Researcher: The target is a YpoC-like domain-containing protein from Bacillaceae, possibly just one domain of it: MNDQSMTASDLLEEWNGMKAQLEDVFRKREQKNAKLLMEKGIALFNQFLNIANDLDVSIGKVISYDELDVKPVNLKERLEFIISRPHLYHSYRQLSELMIELQKLYVKNELIKKSSSRKS

The starting binder is a nanobody: QLQLVESGGGLVQPGGSLRLSCEASGFELSLFLMGWYRQAPGKQRELVAFISKEQDTLYADSVKGRFTISRDNAKNTVYLQMNSLRPEDTAIYYCAAEDVGNPLIKRYWGKGTPVTVSS

Backbone model:
């Protein structure tokens, strides 16, 4: 398996397009569609988390949050709450914050990698 | 041994139909959000359809009314019925499985099945 076509930039573009849809379905109280879009949003966040940490995790394998170098604060508690209640607007807002936080951390970590590649 | 294997692609005339299948081995599809994506040459992979564990569906606007996603959990298989095919539907079609209940599991992709709609 290899899918290098989904860069962090591509993934964030997909998420930003979904945000407009999510705002619309929540405003219209379309509960089924909101839940489905939220499940997709959670999956995008999971994929971004893997990209940011260079994880090659297959379906059915689990790693601990302690193995993540790049993660928002209190990730486990926040994400588990969102997963348990994906149809709530509050969960959508929290997911949006996690996306923003991970993007900032990812960019910071990529800059650090470039700085440390120089020697002597 | 976790695999998603797509099949059913091929060459078809505009207006024709194809039925894609995606069979999983090594895990149970019933526990996952399943999706079909497609990737045309030189383009990004794009969403075509999703189906939830509860059988609720979501489609890209470009395929609504023409494509139908379904799942048969007993056969561990997801289908994409593609009707009224157009040249712009030409792409490699990929099946994807997503475990929204386990946040550290990466979206898993099949190898893809090519679909060509000749103009």

How does it sit on the target?

Modeller: The structures and outcomes here all reflect how a prediction model sees the interface, and none is a laboratory measurement. Numbering is sequential along each chain, with no antibody scheme.

The binder's CDR3 lays P103 against target Y65, L79 and I83, and L104 against target I63, S64 and L68. Binder L2, F27, F32, I105 and Y108 gather around I59 in a target loop. On the target's helices, K40 meets binder Y37, F50 and E98, while K35 forms a salt bridge with binder E54.

Researcher: What does D56Y do in the binder's CDR2?

Modeller: It is computed to be unfavorable. The aspartate rests against target K32, whereas the tyrosine mutant cannot be placed reliably. Losing a negative charge beside that lysine may be the cost, or the ring may be too bulky.

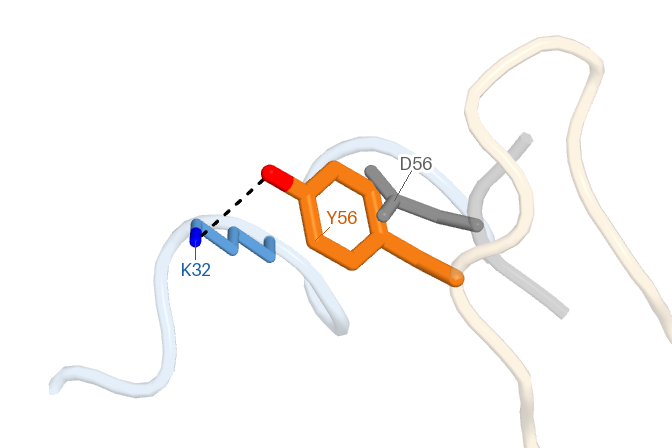
D56Y beside target K32, with the old side chain gray, the new one orange and the target blue. In every panel, a dashed line is a polar contact in that particular model; the text follows the consensus of the predictions, so the two can differ.

Researcher: And F32H, in CDR1?

Modeller: This mutant underperforms the starting design in silico. Binder F32 lies against target I59, and with histidine the pose becomes uncertain. A more polar ring probably suits that hydrocarbon side chain less well.

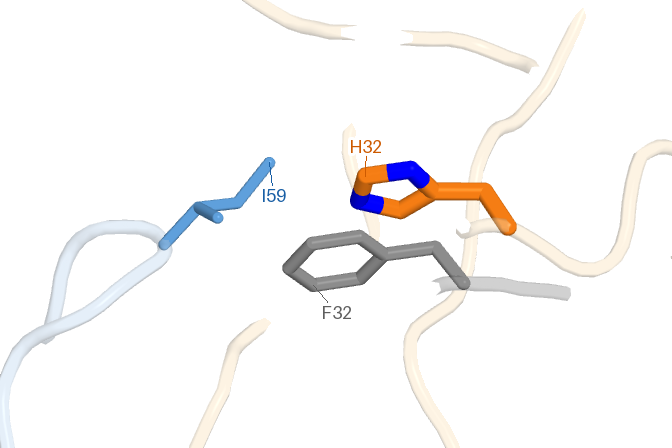
F32H with target I59.

Researcher: How about D99H in CDR3?

Modeller: The modelled interaction stays about the same. Both side chains only graze target N46. A hydrogen bond appears between binder Y37 and target E14, without evident benefit, and the mutation is not kept.

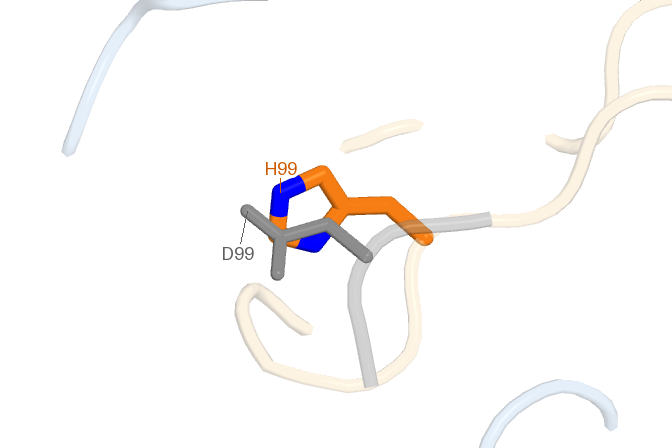
D99H, with no target residue near enough to draw.

Researcher: What if I105V shortens that CDR3 side chain?

Modeller: Predicted binding is essentially unchanged. Isoleucine touches target I59 and G60, and valine keeps only I59, which suggests that the G60 contact is dispensable. The design retains I105.

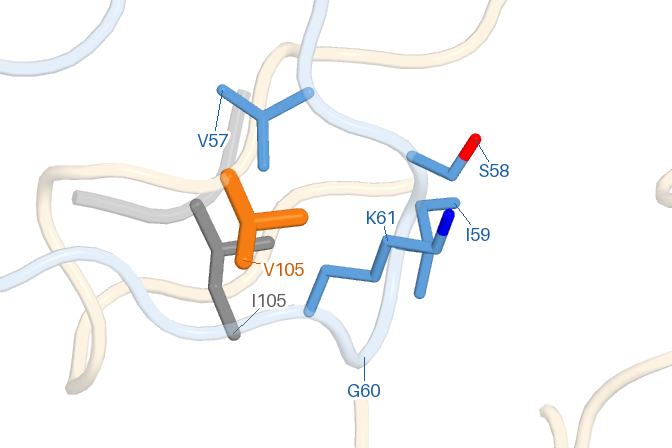
I105V beside the target stretch from V57 to K61.

Researcher: What happens with R107Q?

Modeller: The mutant is expected to be a much weaker binder. Binder R107 hydrogen-bonds to target Q47, though it also sits near the like charge of target K40. Glutamine would remove that repulsion, yet no dependable pose emerges. Arginine's reach and hydrogen bonding may outweigh the charge penalty.

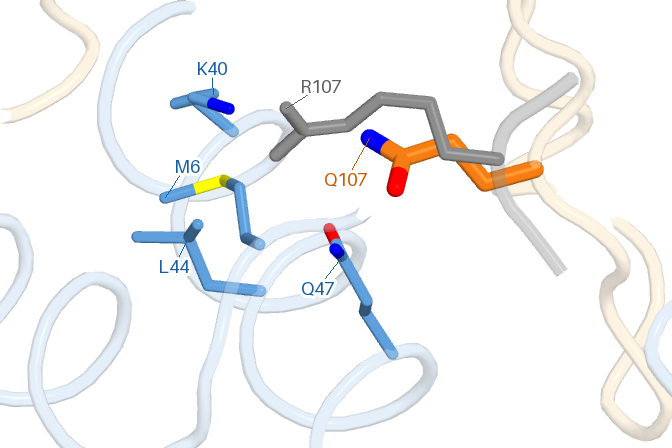
R107Q among target M6, K40, L44 and Q47.

Researcher: And adding a hydroxyl in CDR2, with F50Y?

Modeller: The modelled interaction gets weaker. Phenylalanine lies against target K40, presumably along the lysine's hydrocarbon stem. The hydroxyl may be hard to accommodate there, but the mutant's placement is too uncertain to show it.

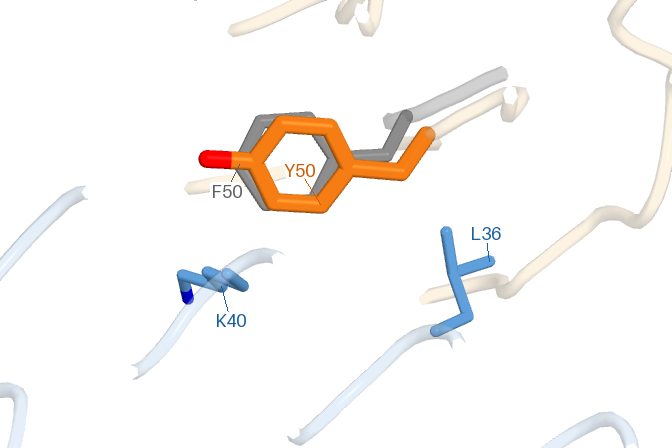
F50Y with target L36 and K40.

Researcher: How does E98D fare in CDR3?

Modeller: It performs about like the starting design in silico and is not carried forward. Glutamate forms a salt bridge with target K40 and touches A43. The shorter aspartate keeps only the A43 contact, so the bridge seems optional, at least while the negative charge remains.

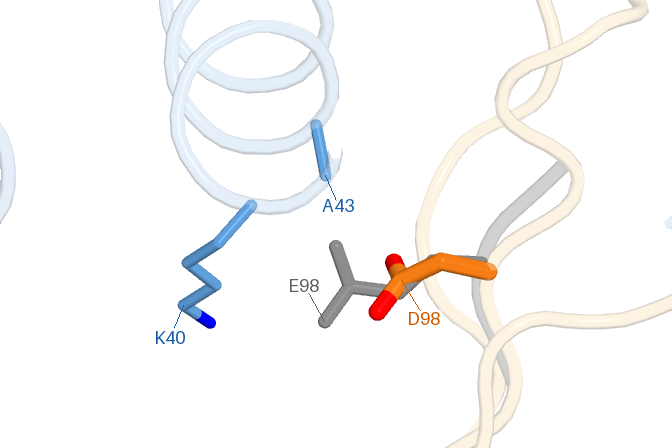
E98D with target K40 and A43.

Researcher: What about L33D in CDR1?

Modeller: That is computed to be strongly unfavorable. Leucine rests on target E39, and the aspartate mutant has no trustworthy pose. A likely reason is that it gives up nonpolar packing and puts one acid beside another.

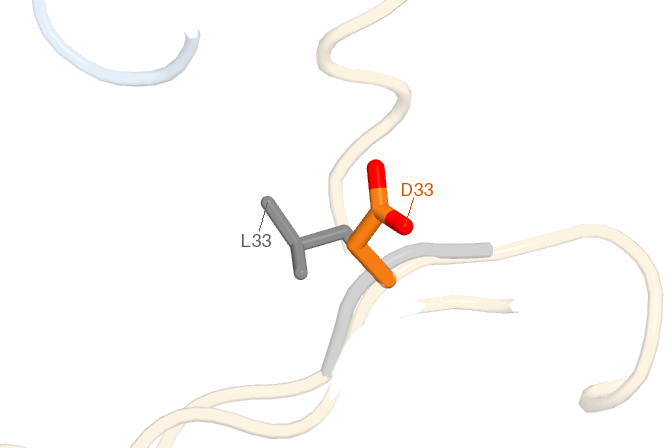
L33D, with the old binder laid onto the new pose and no target residue within drawing range.

Researcher: What does L104F do in CDR3?

Modeller: It outperforms the starting design in silico and becomes the best design so far. Phenylalanine keeps leucine's contacts with target I63, S64 and L68 and also reaches Y65, so the larger ring appears to fill this mostly hydrophobic site more fully. Backbone hydrogen bonds also form from binder V100 to target N46 and from binder P103 to target N50, while binder Q44 loses its bond to target D10.

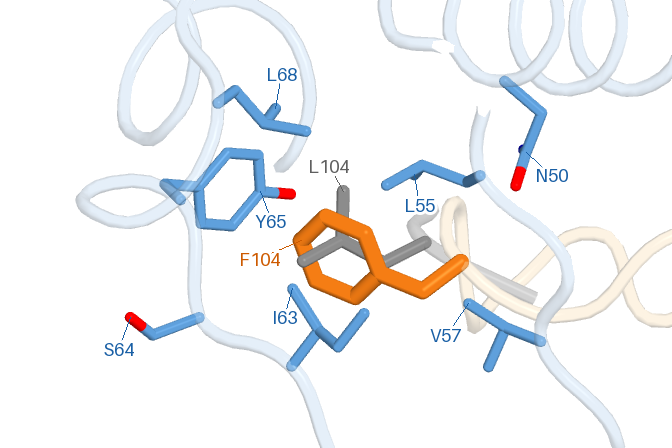
L104F among target residues including I63, S64, Y65 and L68.

Researcher: And F104Y at the same position?

Modeller: The modelled interaction gets far weaker. Phenylalanine's seat against target I63, S64, Y65 and L68 gives way to an unreliable pose. The site may lack room or a hydrogen-bonding partner for the hydroxyl, so F104 stays.

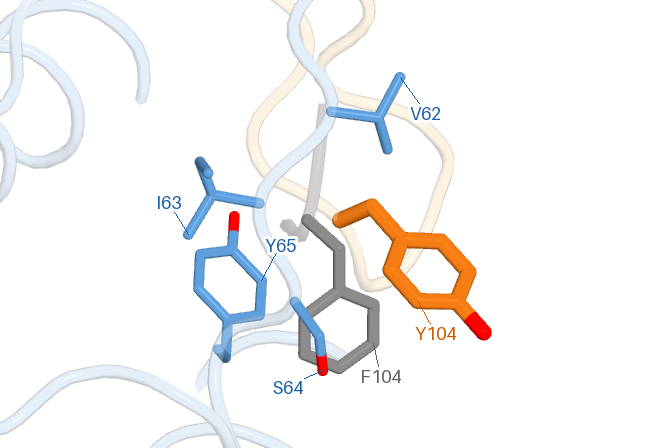
F104Y near target V62, I63, S64 and Y65, with the old binder laid onto the new pose.

Researcher: What comes of G101R, also in CDR3?

Modeller: This mutant is expected to be a stronger binder, and G101R joins L104F in the best design so far. Glycine hardly reaches target I83, whereas arginine lies against it. Elsewhere, binder Q44 and R45 gain hydrogen bonds to target D10 and Q4, respectively, and binder L33 moves from target E39 to K40. Which of these changes matters is unclear.

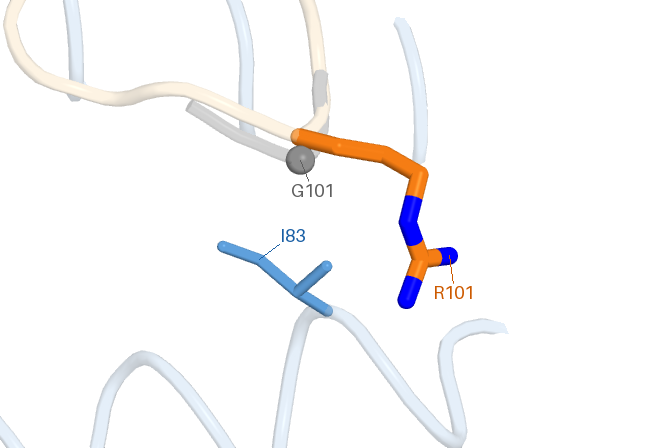
G101R with target I83.

Researcher: With R101 present, what does reverting through F104L do?

Modeller: It underperforms the best design so far in silico. Leucine holds target I63 and L68 but lets go of S64 and Y65, and binder R101 comes away from target I83. This supports keeping phenylalanine, which may also help position the rest of the loop.

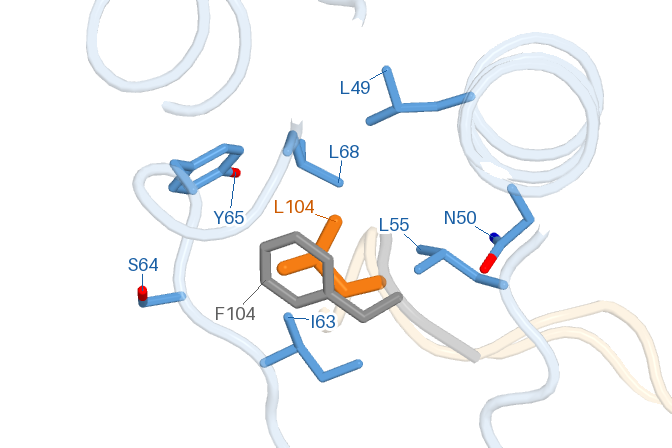
F104L among target residues including I63, S64, Y65 and L68.

Researcher: How about the neighboring P103N?

Modeller: It is computed to be highly unfavorable. Proline sits against target N46, Y65 and L79, with a backbone hydrogen bond to N50. Asparagine makes only a backbone bond to N46. Binder V100 loses target I42 and N46, and binder F27 loses target I59. New contacts, including a salt bridge from binder R107 to target E14, do not compensate. Proline probably supplies both nonpolar surface and loop shape.

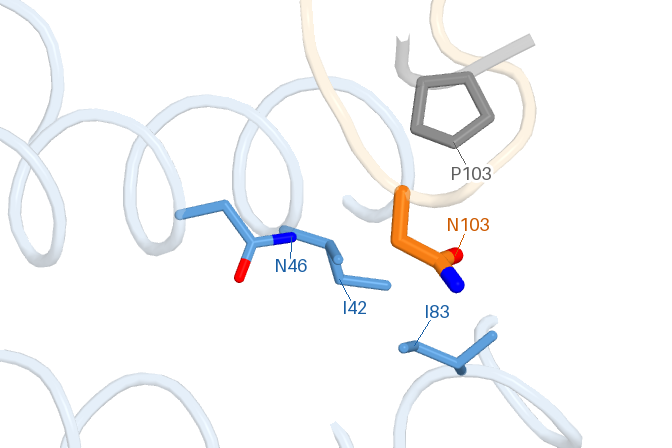
P103N near target I42, N46 and I83, with the old binder laid onto the new pose.

Researcher: And N102S?

Modeller: A much weaker binder is expected. Asparagine only brushes target N46, and serine actually gains a backbone hydrogen bond there. However, binder V100 loses its own bond to N46, binder R101 leaves target I83, and binder Q44 loses target D10. N102 may therefore act indirectly, by organizing CDR3.

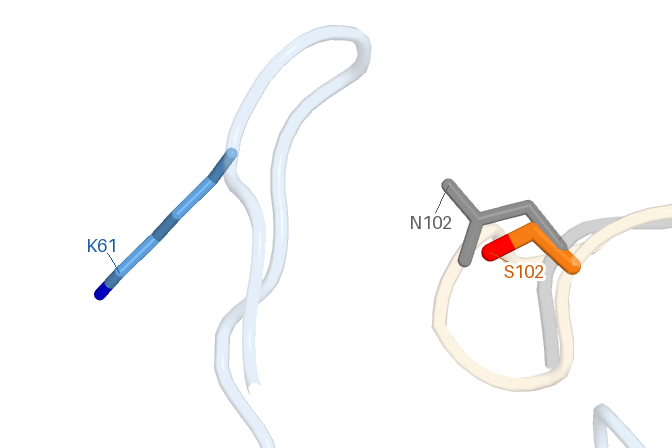
N102S with target K61.

Researcher: What does S52V do in CDR2?

Modeller: The modelled interaction gets weaker. Serine lightly touches target L36 and E39, and valine only L36. The pose shifts, forming some new contacts but breaking the salt bridge from binder E54 to target K35 and the framework hydrogen bonds to target D10 and Q4. Binder D61 also approaches the like charge of target D24. The branched side chain may not fit the earlier arrangement.

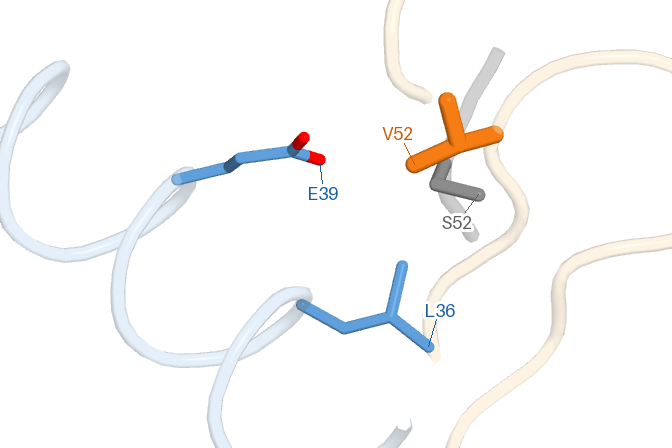
S52V with target L36 and E39.

Researcher: Back in CDR3, what about R101S?

Modeller: It is computed to be roughly neutral, so R101 stays. Serine scarcely meets target I83, and binder R45 loses its bond to target Q4. Those contacts thus seem not to explain arginine's advantage over glycine. Perhaps either side chain helps by making the backbone less flexible.

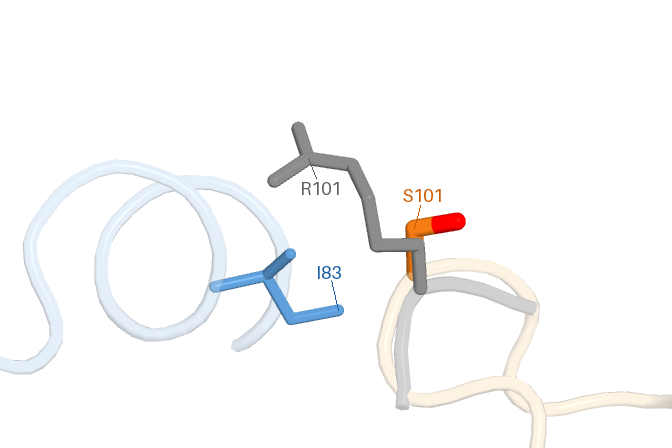
R101S with target I83.

Researcher: How does N102M fare?

Modeller: It underperforms by a wide margin in silico. Asparagine's contact with target N46 is marginal, yet the methionine mutant cannot be placed with confidence. Direct contacts don't explain this, but a role for N102 in shaping the loop would fit both replacements.

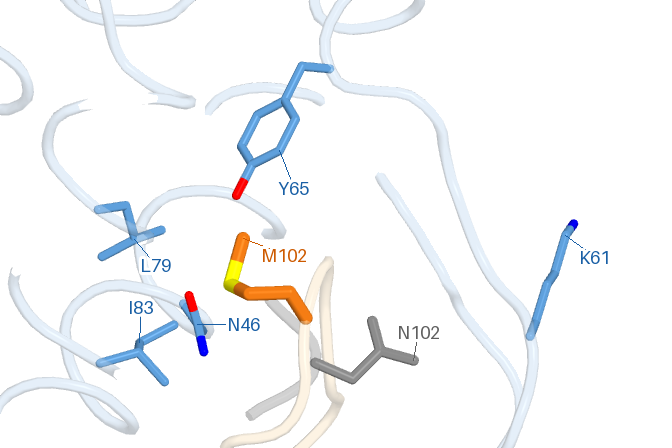
N102M among target N46, K61, Y65, L79 and I83.

Researcher: What happens with D99S?

Modeller: The modelled interaction gets much stronger, making this mutant the best design so far. Aspartate only skims target N46, while serine makes a backbone hydrogen bond to it. Binder K106 also settles against target N50, though binder R45 loses its bond to target Q4. Histidine removed the negative charge without benefit, so serine's small size may be what lets the loop sit closer.

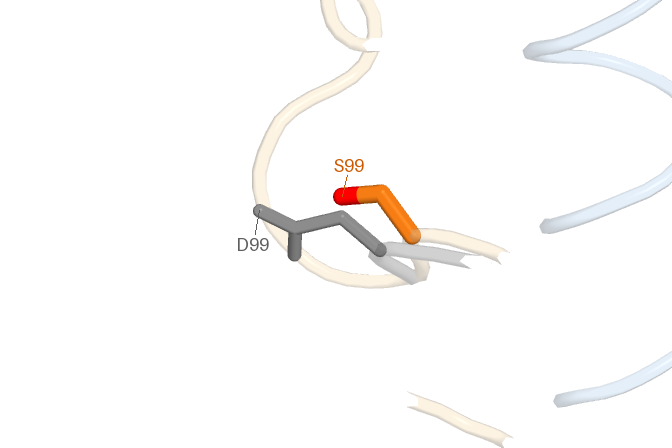
D99S, with no target residue close enough to show.

Researcher: And I105Y?

Modeller: The mutant is expected to bind about equally well and is not kept. Tyrosine preserves the contact with target I59, adds a backbone hydrogen bond to target N50 and bonds to the backbone of target G60. Meanwhile, binder E98 trades packing on target A43 for K40, and binder P103 loses target N46. The changes may cancel, and new hydrogen bonds often merely replace those with water.

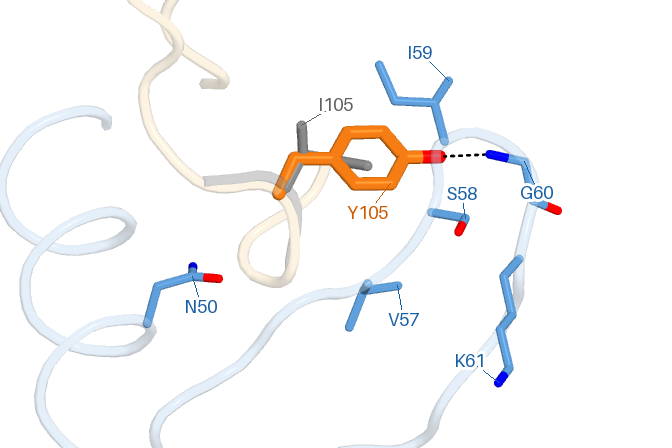
I105Y beside target N50 and the stretch from V57 to K61.

Researcher: Which design comes out best overall?

Modeller: The one carrying D99S, G101R and L104F. Its interface is confidently predicted, and it is expected to be a far stronger binder than the starting design. Its sequence is: QLQLVESGGGLVQPGGSLRLSCEASGFELSLFLMGWYRQAPGKQRELVAFISKEQDTLYADSVKGRFTISRDNAKNTVYLQMNSLRPEDTAIYYCAAESVRNPFIKRYWGKGTPVTVSS

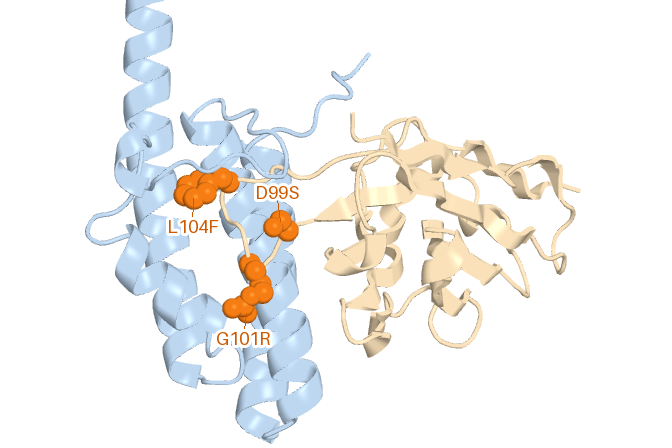
The whole final complex, with the target pale blue, the binder pale orange and the side chains that differ from the start as orange spheres.

Researcher: So what does this target want from a binder?

Modeller: The predictions favor a CDR3 that makes backbone hydrogen bonds with target N46 and N50 and presses nonpolar rings against the patch around target Y65. In the binder, that means a small serine at 99, asparagine at 102, proline at 103 and phenylalanine at 104. Arginine or serine serves at 101, either acid at 98, and isoleucine, valine or tyrosine at 105.

They also favor keeping binder F32 on target I59, nonpolar binder L33 and F50 against target K40, binder R107 at target Q47, acidic binder D56 beside target K32, and a small serine at binder position 52.

The largest predicted penalties come from an acid at binder position 33, tyrosine at 104, glutamine at 107, and the tested replacements of N102 and P103. Sparse contact with the target is no assurance that a position is free to change, since a residue may be holding its neighbors in place.